The target was a bacterial HU family DNA-binding protein.

Target sequence: MTKQEFVDKVASRANLSRRDAAAAVDAFLDSITDALKNRDDVAFTGFGKFTTQDRKARQGVNPRNPSQKVQIPASTVPKFSAGSQLKQAVKSGGGGGNMMGGSGGDEGGRGF

Starting minibinder sequence: MDLDNITKEEIQQAMGGAWDPFAAALSLYLRVKKNGEKPNKATARKAARENPDLIKEAGLSEKSFLSMFDFFRKMDEKRKKKS

Predicted structure:
């Protein structure tokens, strides 16, 4: 996925110009970036969350010259943990879909 | 100290395959604003109920959508306060 593909989907679905959709997408990305810069996780209930992951400084090698050591500095990177919806469903008893006959996607229901 | 290294491109990469739910939720949020409606829990629930196919296609639950919608609302409130 590219930023342009993201913008295109928002513009099409919202019936907005690409310019207005791009501004909204930029605002969204900026808001997540700002939150993580403050070490505030961004959680979306039942879907997932953005967190930070610290990477400590270490030595690596130059791939073109493996005998040459290089210093890899400490860094902080964003991480998105998807799948919270599945984990929450399992945590609520695994059989939380006792109403699955009503959920309208199970194989047994397709035989109208 | 290295917090300034977090970029928008890194956020996009971290999303991976999860970006479509965000695009769908953002789209509905923007429709609410475009219609002149005040973004709140009531208008979020209305938007989701009027667009059930979009919510289902994106793999969103109502809870997940409401959580994303609220994030977008807070995002706009913060941006207004900056100016």
């Amino acid at each position: 996925m590219t930023k342009q593909e993201f913008v295109d989907k928002v513009a099409s679905r919202a019936n907005l110009s690409r310019r207005d959709a791009a501004a909204a997408v930029d605002a969204f990305l900026d808001s997540i970036t700002d939150a993580l810069k403050n070490r505030d996780d961004v959680a979306f209930t039942g879907f997932g969350k953005f967190t930070t992951q610290d990477r400590k400084a270490r030595q690596g090698v130059n791939p073109r010259n493996p005998s040459q050591k290089v210093q890899i500095p400490a860094s902080t990177v964003p991480k998105f943990s998807a799948g919270s919806q599945l984990k929450q469903a399992v945590k609520s008893g695994g059989g939380g879909g006792n109403m699955m006959g009503g959920s309208g996607g199970d194989e047994g229901g397709r035989g109208f | 100290m290295d917090l300034d290294n977090i970029t928008k491109e890194e956020i996009q990469q971290a999303m991976g395959g999860a970006w479509d739910p965000f695009a769908a939720a953002l789209s509905l949020y923007l429709r609410v604003k475009k219609n002149g409606e005040k973004p709140n829990k009531a208008t979020a629930r209305k938007a989701a109920r009027e667009n059930p196919d979009l919510i289902k296609e994106a793999g969103l639950s109502e809870k997940s959508f409401l959580s994303m919608f609220d994030f977008f609302r807070k995002m706009d409130e913060k941006r207004k306060k900056k100016s």

All structures, and all gains, losses and neutral results described here, were computed rather than measured.

## Design 1

L3M+S27V+M75R changed binder loop residue L3, which touched target K37, R39 and T76; S27 in helix 2, which touched target R13; and M75 in helix 5, which lay against target A27, F28 and S31. The predicted effect was strongly negative. No reliable complex emerged. Placing charged arginine against a largely nonpolar patch may have contributed, although it was not tested alone.

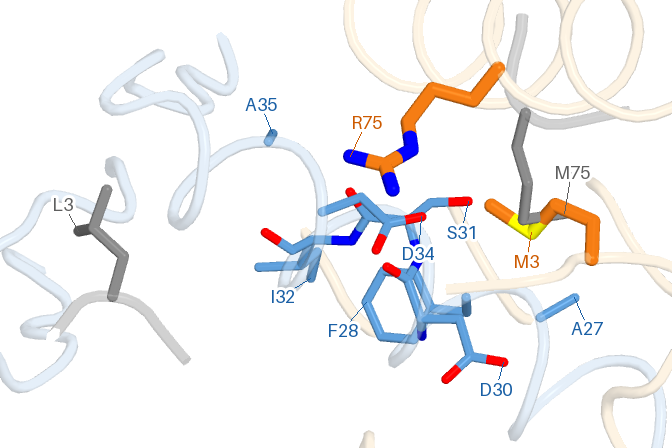
M75R and L3M overlaid on the earlier pose near target A27, F28 and S31, with old side chains gray, new ones orange and target residues blue. In every panel, a dashed line is a polar contact in that particular model; only those that persist from model to model count as bonds in the text.

## Design 2

Q12F+W19A+K56R was also made in the starting binder. Q12 in helix 1 touched target K3 and L29, W19 in helix 2 touched target M1, F6 and K9, and K56 in helix 4 had no steady partner. Predicted binding was improved, making this the best design so far. F12 kept glutamine's partners and added target M1, T2 and F6, while A19 retained target M1 and F6 and R56 stayed unengaged. The new ring plausibly covered the target's nonpolar N-terminal patch better, but individual contributions were not separated.

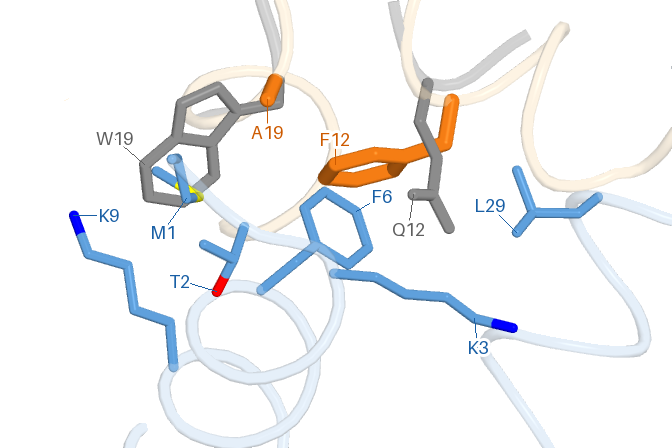
Q12F and W19A with target M1, T2, K3, F6, K9 and L29.

## Design 3

N5E altered a binder loop residue that lacked stable target contacts. Predicted binding was essentially unchanged, and N5 was kept. The glutamate only grazed target S75, probably too peripheral a contact to matter.

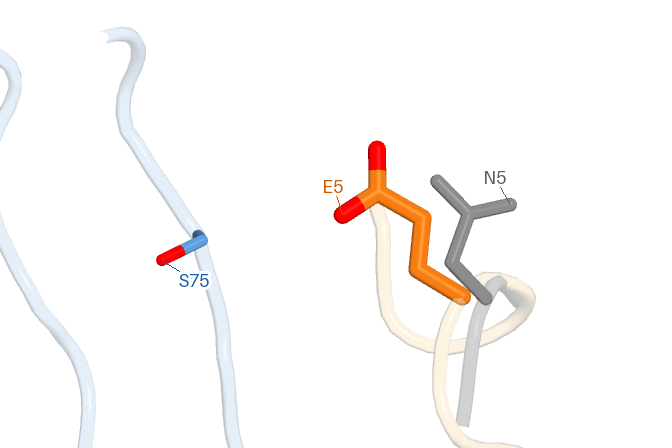
N5E with target S75.

## Design 4

L3H replaced the binder loop leucine, then resting on target R39 and T76. The substitution was computed to be neutral and was not retained. Histidine touched target K37 instead; binder D2 left target S75 and T76, while binder I6 reached target L36. The loop appeared able to trade one set of contacts for another.

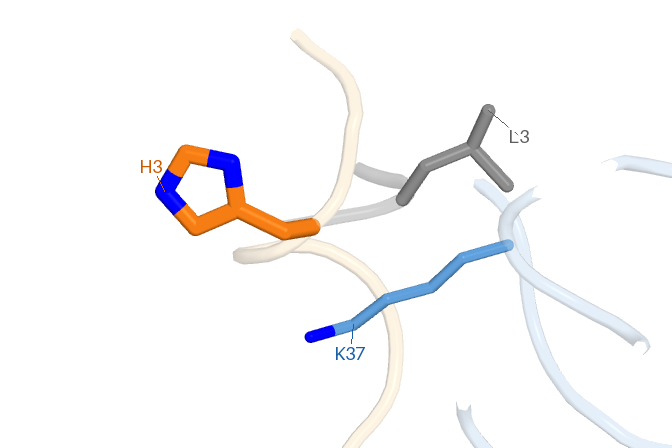
L3H near target K37, with the old binder overlaid on the new pose.

## Design 5

In A14F+M15Q+K34S, helix 1 lost A14, which touched target P78 and K79, and M15, which touched target F28 and F50. Helix 2 lost K34, which hydrogen-bonded to the backbone of target N15. The combination was computed to be highly unfavorable, and the binder could not be placed with confidence. Crowding at position 14 or a polar amide between aromatic rings at position 15 could have been responsible.

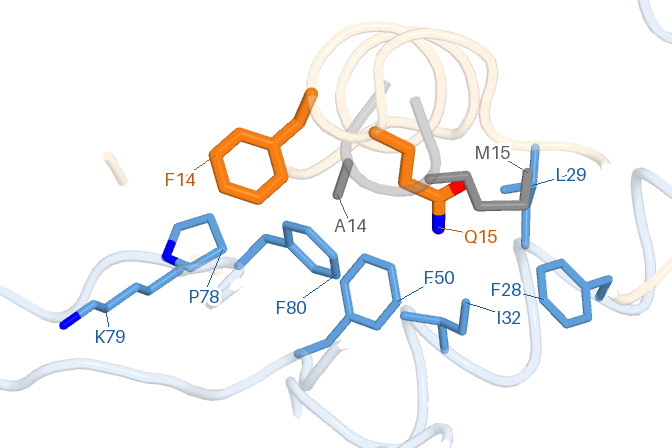
M15Q and A14F with target F28, F50, P78 and K79.

## Design 6

L26S+K63Q+S67D replaced binder L26 in helix 2, against target V10 and V25, and two helix 5 residues beside target T45. Of these, S67 bonded to that threonine's backbone and also touched target F44. Predicted binding was reduced. Q63 and D67 preserved their contacts, and D67 added a hydrogen bond to target T45. Target F28, however, now met binder S26 and L30 instead of M15, F22 and F71. Lost hydrophobic packing probably outweighed the added bond.

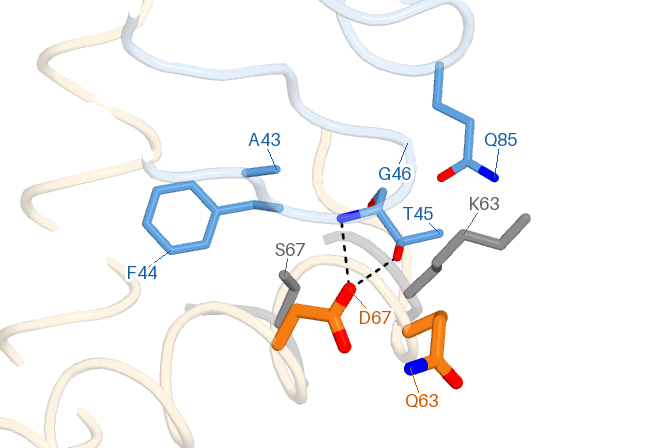
S67D and K63Q with target F44, T45 and G46.

## Design 7

D20E lengthened an acidic side chain in binder helix 2 that touched target M1 and formed salt bridges with target K9 and R13. The predicted effect was neutral, so D20 stayed. Glutamate made the same contacts, suggesting that either length could present the charge.

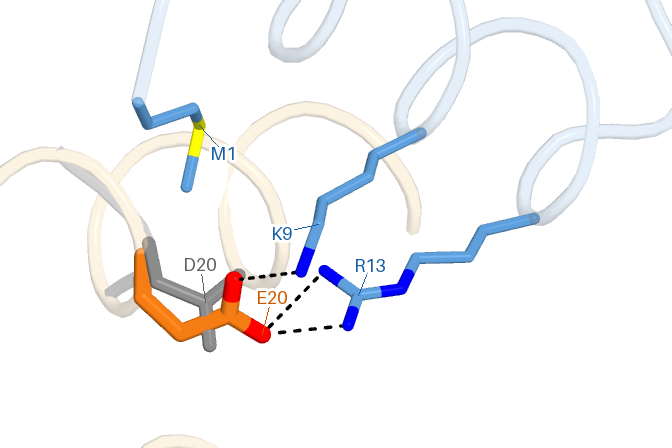
D20E with target M1, K9 and R13.

## Design 8

I11Y+F12L+A23F changed three nonpolar binder residues. I11 in helix 1 sat among target L29, I32, T33, F50 and P78, neighboring F12 covered the target's N-terminal patch, and A23 in helix 2 touched target F6. Predicted binding was greatly reduced, with no dependable binding mode. Tyrosine and phenylalanine may have overfilled snug sites, though losing the ring at position 12 could also have mattered.

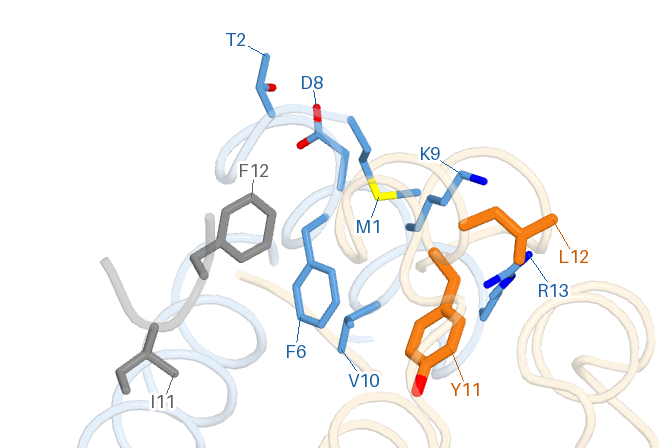
I11Y and F12L overlaid on the earlier pose, with target M1, F6, K9 and R13.

## Design 9

K8P removed a lysine in binder helix 1 that touched target L29 and formed salt bridges with target D26 and D30. Predicted binding stayed about the same, and the substitution was set aside. Proline rested on target T33. The salt bridges may have been worth little, as is common for charges exposed to water.

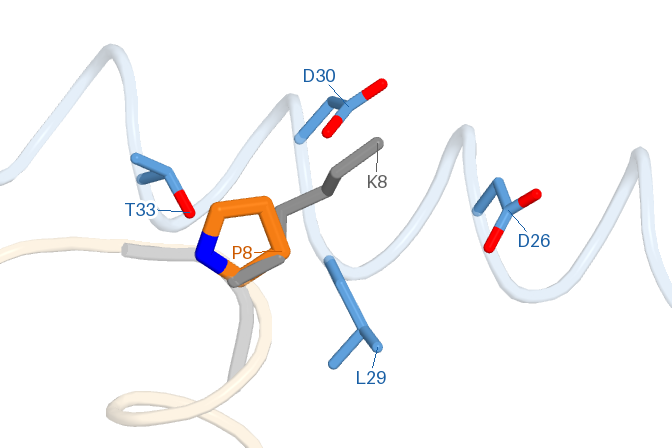
K8P with target D26, L29, D30 and T33.

## Design 10

D2F+K63E+R73I altered binder loop residue D2, beside target S75 and T76, and helix 5 residues K63, beside target T45, and R73, which had no steady partner. The set was computed to be neutral and was not adopted. F2 touched target P73, E63 still met target T45, and I73 remained unengaged. The contact at position 63 apparently did not require a positive charge.

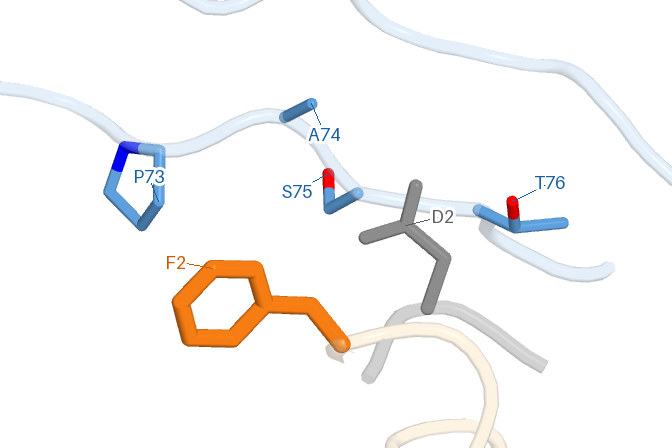
D2F with target P73, A74, S75 and T76.

## Design 11

M1Q replaced the binder's first residue, which had no persistent contact with the target. The predicted effect was positive, and Q1 joined Q12F+W19A+K56R in the best design so far. Glutamine made no steady contact either, so the contacts did not explain the gain.

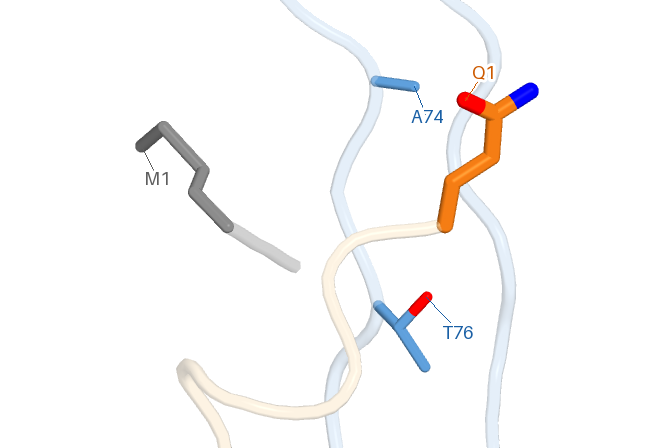
M1Q with target A74 and T76, with the old binder overlaid on the new pose.

## Design 12

A19W+P21F+M75L changed binder helix 2 residues A19, against target M1 and F6, and P21, against target F47, together with M75, against target A27, F28 and S31. This design was computed to be strongly unfavorable. W19 regained target K9 and F21 added target L86 and V90, but L75 kept only target S31. Branched leucine may have lacked methionine's reach, or the two large rings may have strained the fit of helix 2.

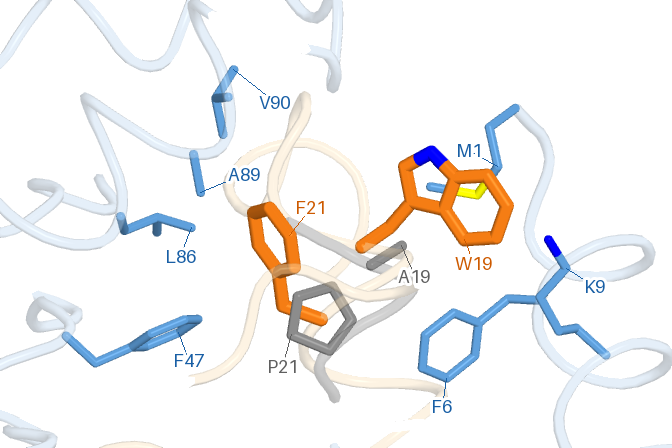
A19W and P21F with target M1, F6, K9, F47, L86 and V90.

## Design 13

K8P was repeated in the binder carrying Q1, where K8 again touched target L29 and paired with target D26 and D30. The predicted effect was negligible, and lysine was retained. Proline merely brushed target L29, D30 and T33, again suggesting that these salt bridges were dispensable.

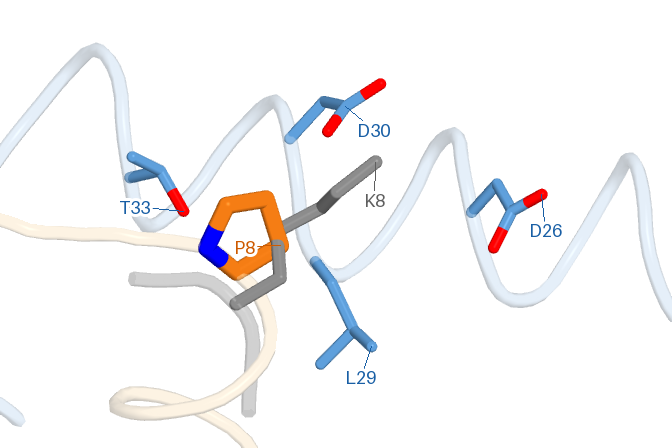
K8P beside target D26, L29, D30 and T33.

## Design 14

I6E put a charge in the binder loop where isoleucine lay against target P78. Predicted binding was reduced. Glutamate found no steady partner, and binder L3 lost target K37, R39 and T76. New contacts, including a salt bridge from binder D4 to target K37, did not compensate. Isoleucine probably served as a hydrophobic anchor for the loop.

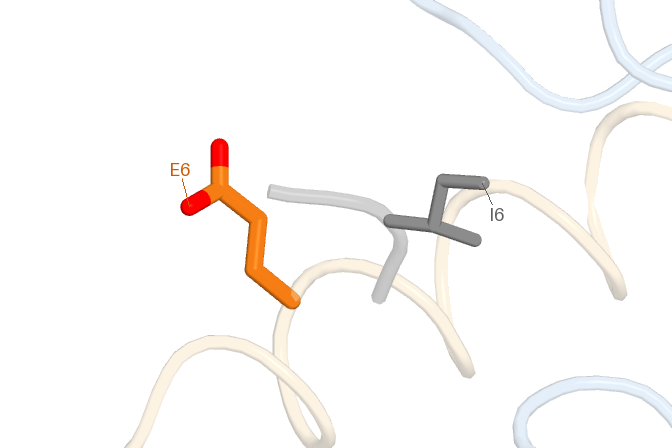
I6E, with the old binder overlaid on the new pose and no target residue near enough to draw.

## Design 15

A19I+D20F+E57A enlarged binder A19, beside target M1 and F6, and replaced two acidic residues: D20, paired with target K9 and R13, and E57 in helix 4, also paired with target R13. The predicted effect was negative. I19 kept alanine's partners, F20 touched only target M1, and A57 had no steady contact. Losing the salt bridges was a likely cause, although the bulk of I19 could not be excluded.

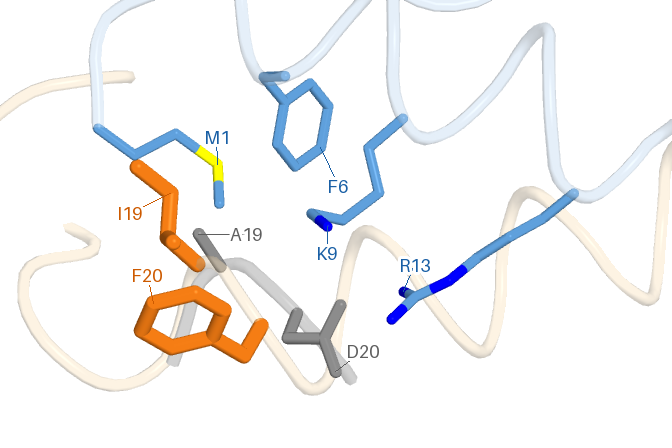
D20F and A19I with target M1, F6, K9 and R13.

## Design 16

A23P replaced the alanine in binder helix 2 that faced target F6. It was computed to be unfavorable. Proline touched target M1, F6 and K9, but binder A19 lost its contacts with the first two. Lacking a backbone amide hydrogen, proline may have distorted the helix.

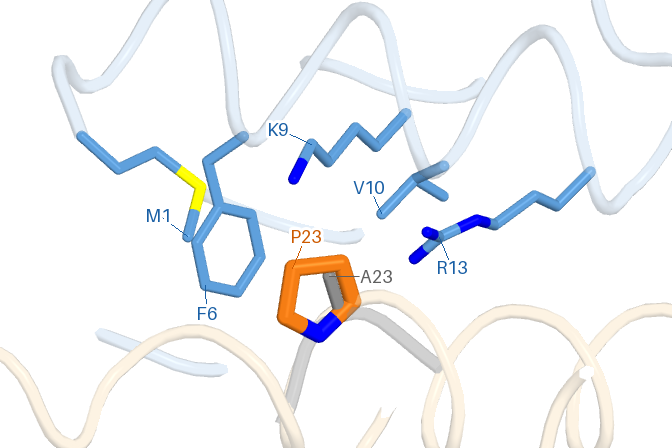
A23P with target M1, F6, K9, V10 and R13.

## Design 17

E10I+S27Q+M75L changed binder E10 in helix 1, against target P78; S27, against target R13; and M75, against target A27, F28 and S31. Predicted binding was sharply reduced, and no trustworthy complex was obtained. All three designs replacing M75 had fared very poorly, hinting that its flexible nonpolar chain mattered, but each carried other substitutions.

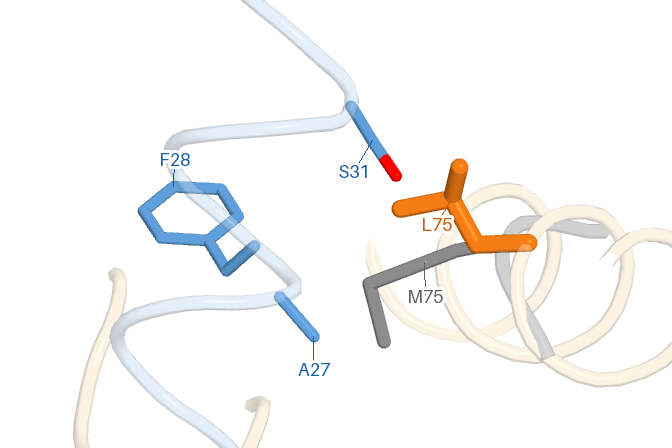
M75L overlaid on the earlier pose, with target A27, F28 and S31.

## Design 18

D4S+K8P+E10S removed three binder charges: loop residue D4 grazed target K37, K8 paired with target D26 and D30, and E10 touched target P78. The combination was computed to be favorable and was kept. S4 had no steady partner, P8 met target T33, and S10 retained target P78. Binder D2 gained a backbone-to-backbone hydrogen bond with target T76, and binder I6 added target T33 and K37, although binder L3 left target R39. The loop may have settled more closely onto the target. Since K8P alone was neutral, the gain presumably required one or both serines, with or without the proline.

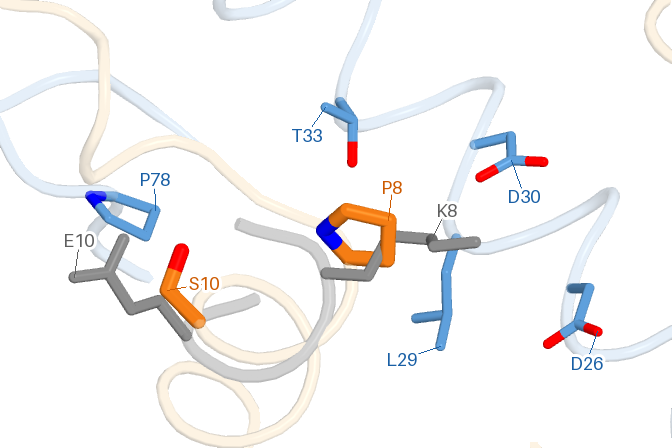
K8P and E10S with target D26, L29, D30, T33 and P78.

## Final design and interface preferences

Design 18 was the best overall. It carried M1Q+D4S+K8P+E10S+Q12F+W19A+K56R, its interface was modelled with confidence, and its predicted binding was greatly improved over the start.

Final sequence: QDLSNITPESIFQAMGGAADPFAAALSLYLRVKKNGEKPNKATARKAARENPDLIREAGLSEKSFLSMFDFFRKMDEKRKKKS

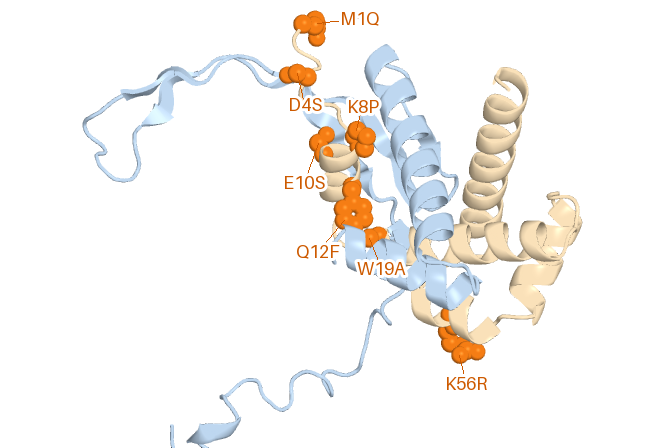
The final complex, with the target pale blue, the binder pale orange and side chains differing from the start as orange spheres.

The predictions favored a broad hydrophobic binder face. Binder M15, F22, M68, F71 and M75 covered target F28, F44, F47 and F50, although the middle three were never varied. Aliphatic I6 and I11 of the binder met target L36 and P78, and binder L26 met target V10 and V25. Around target M1 and F6, the preferred combination was an aromatic ring at binder position 12 with alanines at 19 and 23. Either acidic residue at position 20 suited target K9 and R13, whereas the charges at binder positions 8 and 63 appeared expendable.

The predictions disfavored glutamate at binder position 6 and proline at 23. On the weaker evidence of combined substitutions, they also argued against polar residues at 15 and 26, large rings at 11, 14, 21 and 23, replacing M75, and removing the acids facing target R13.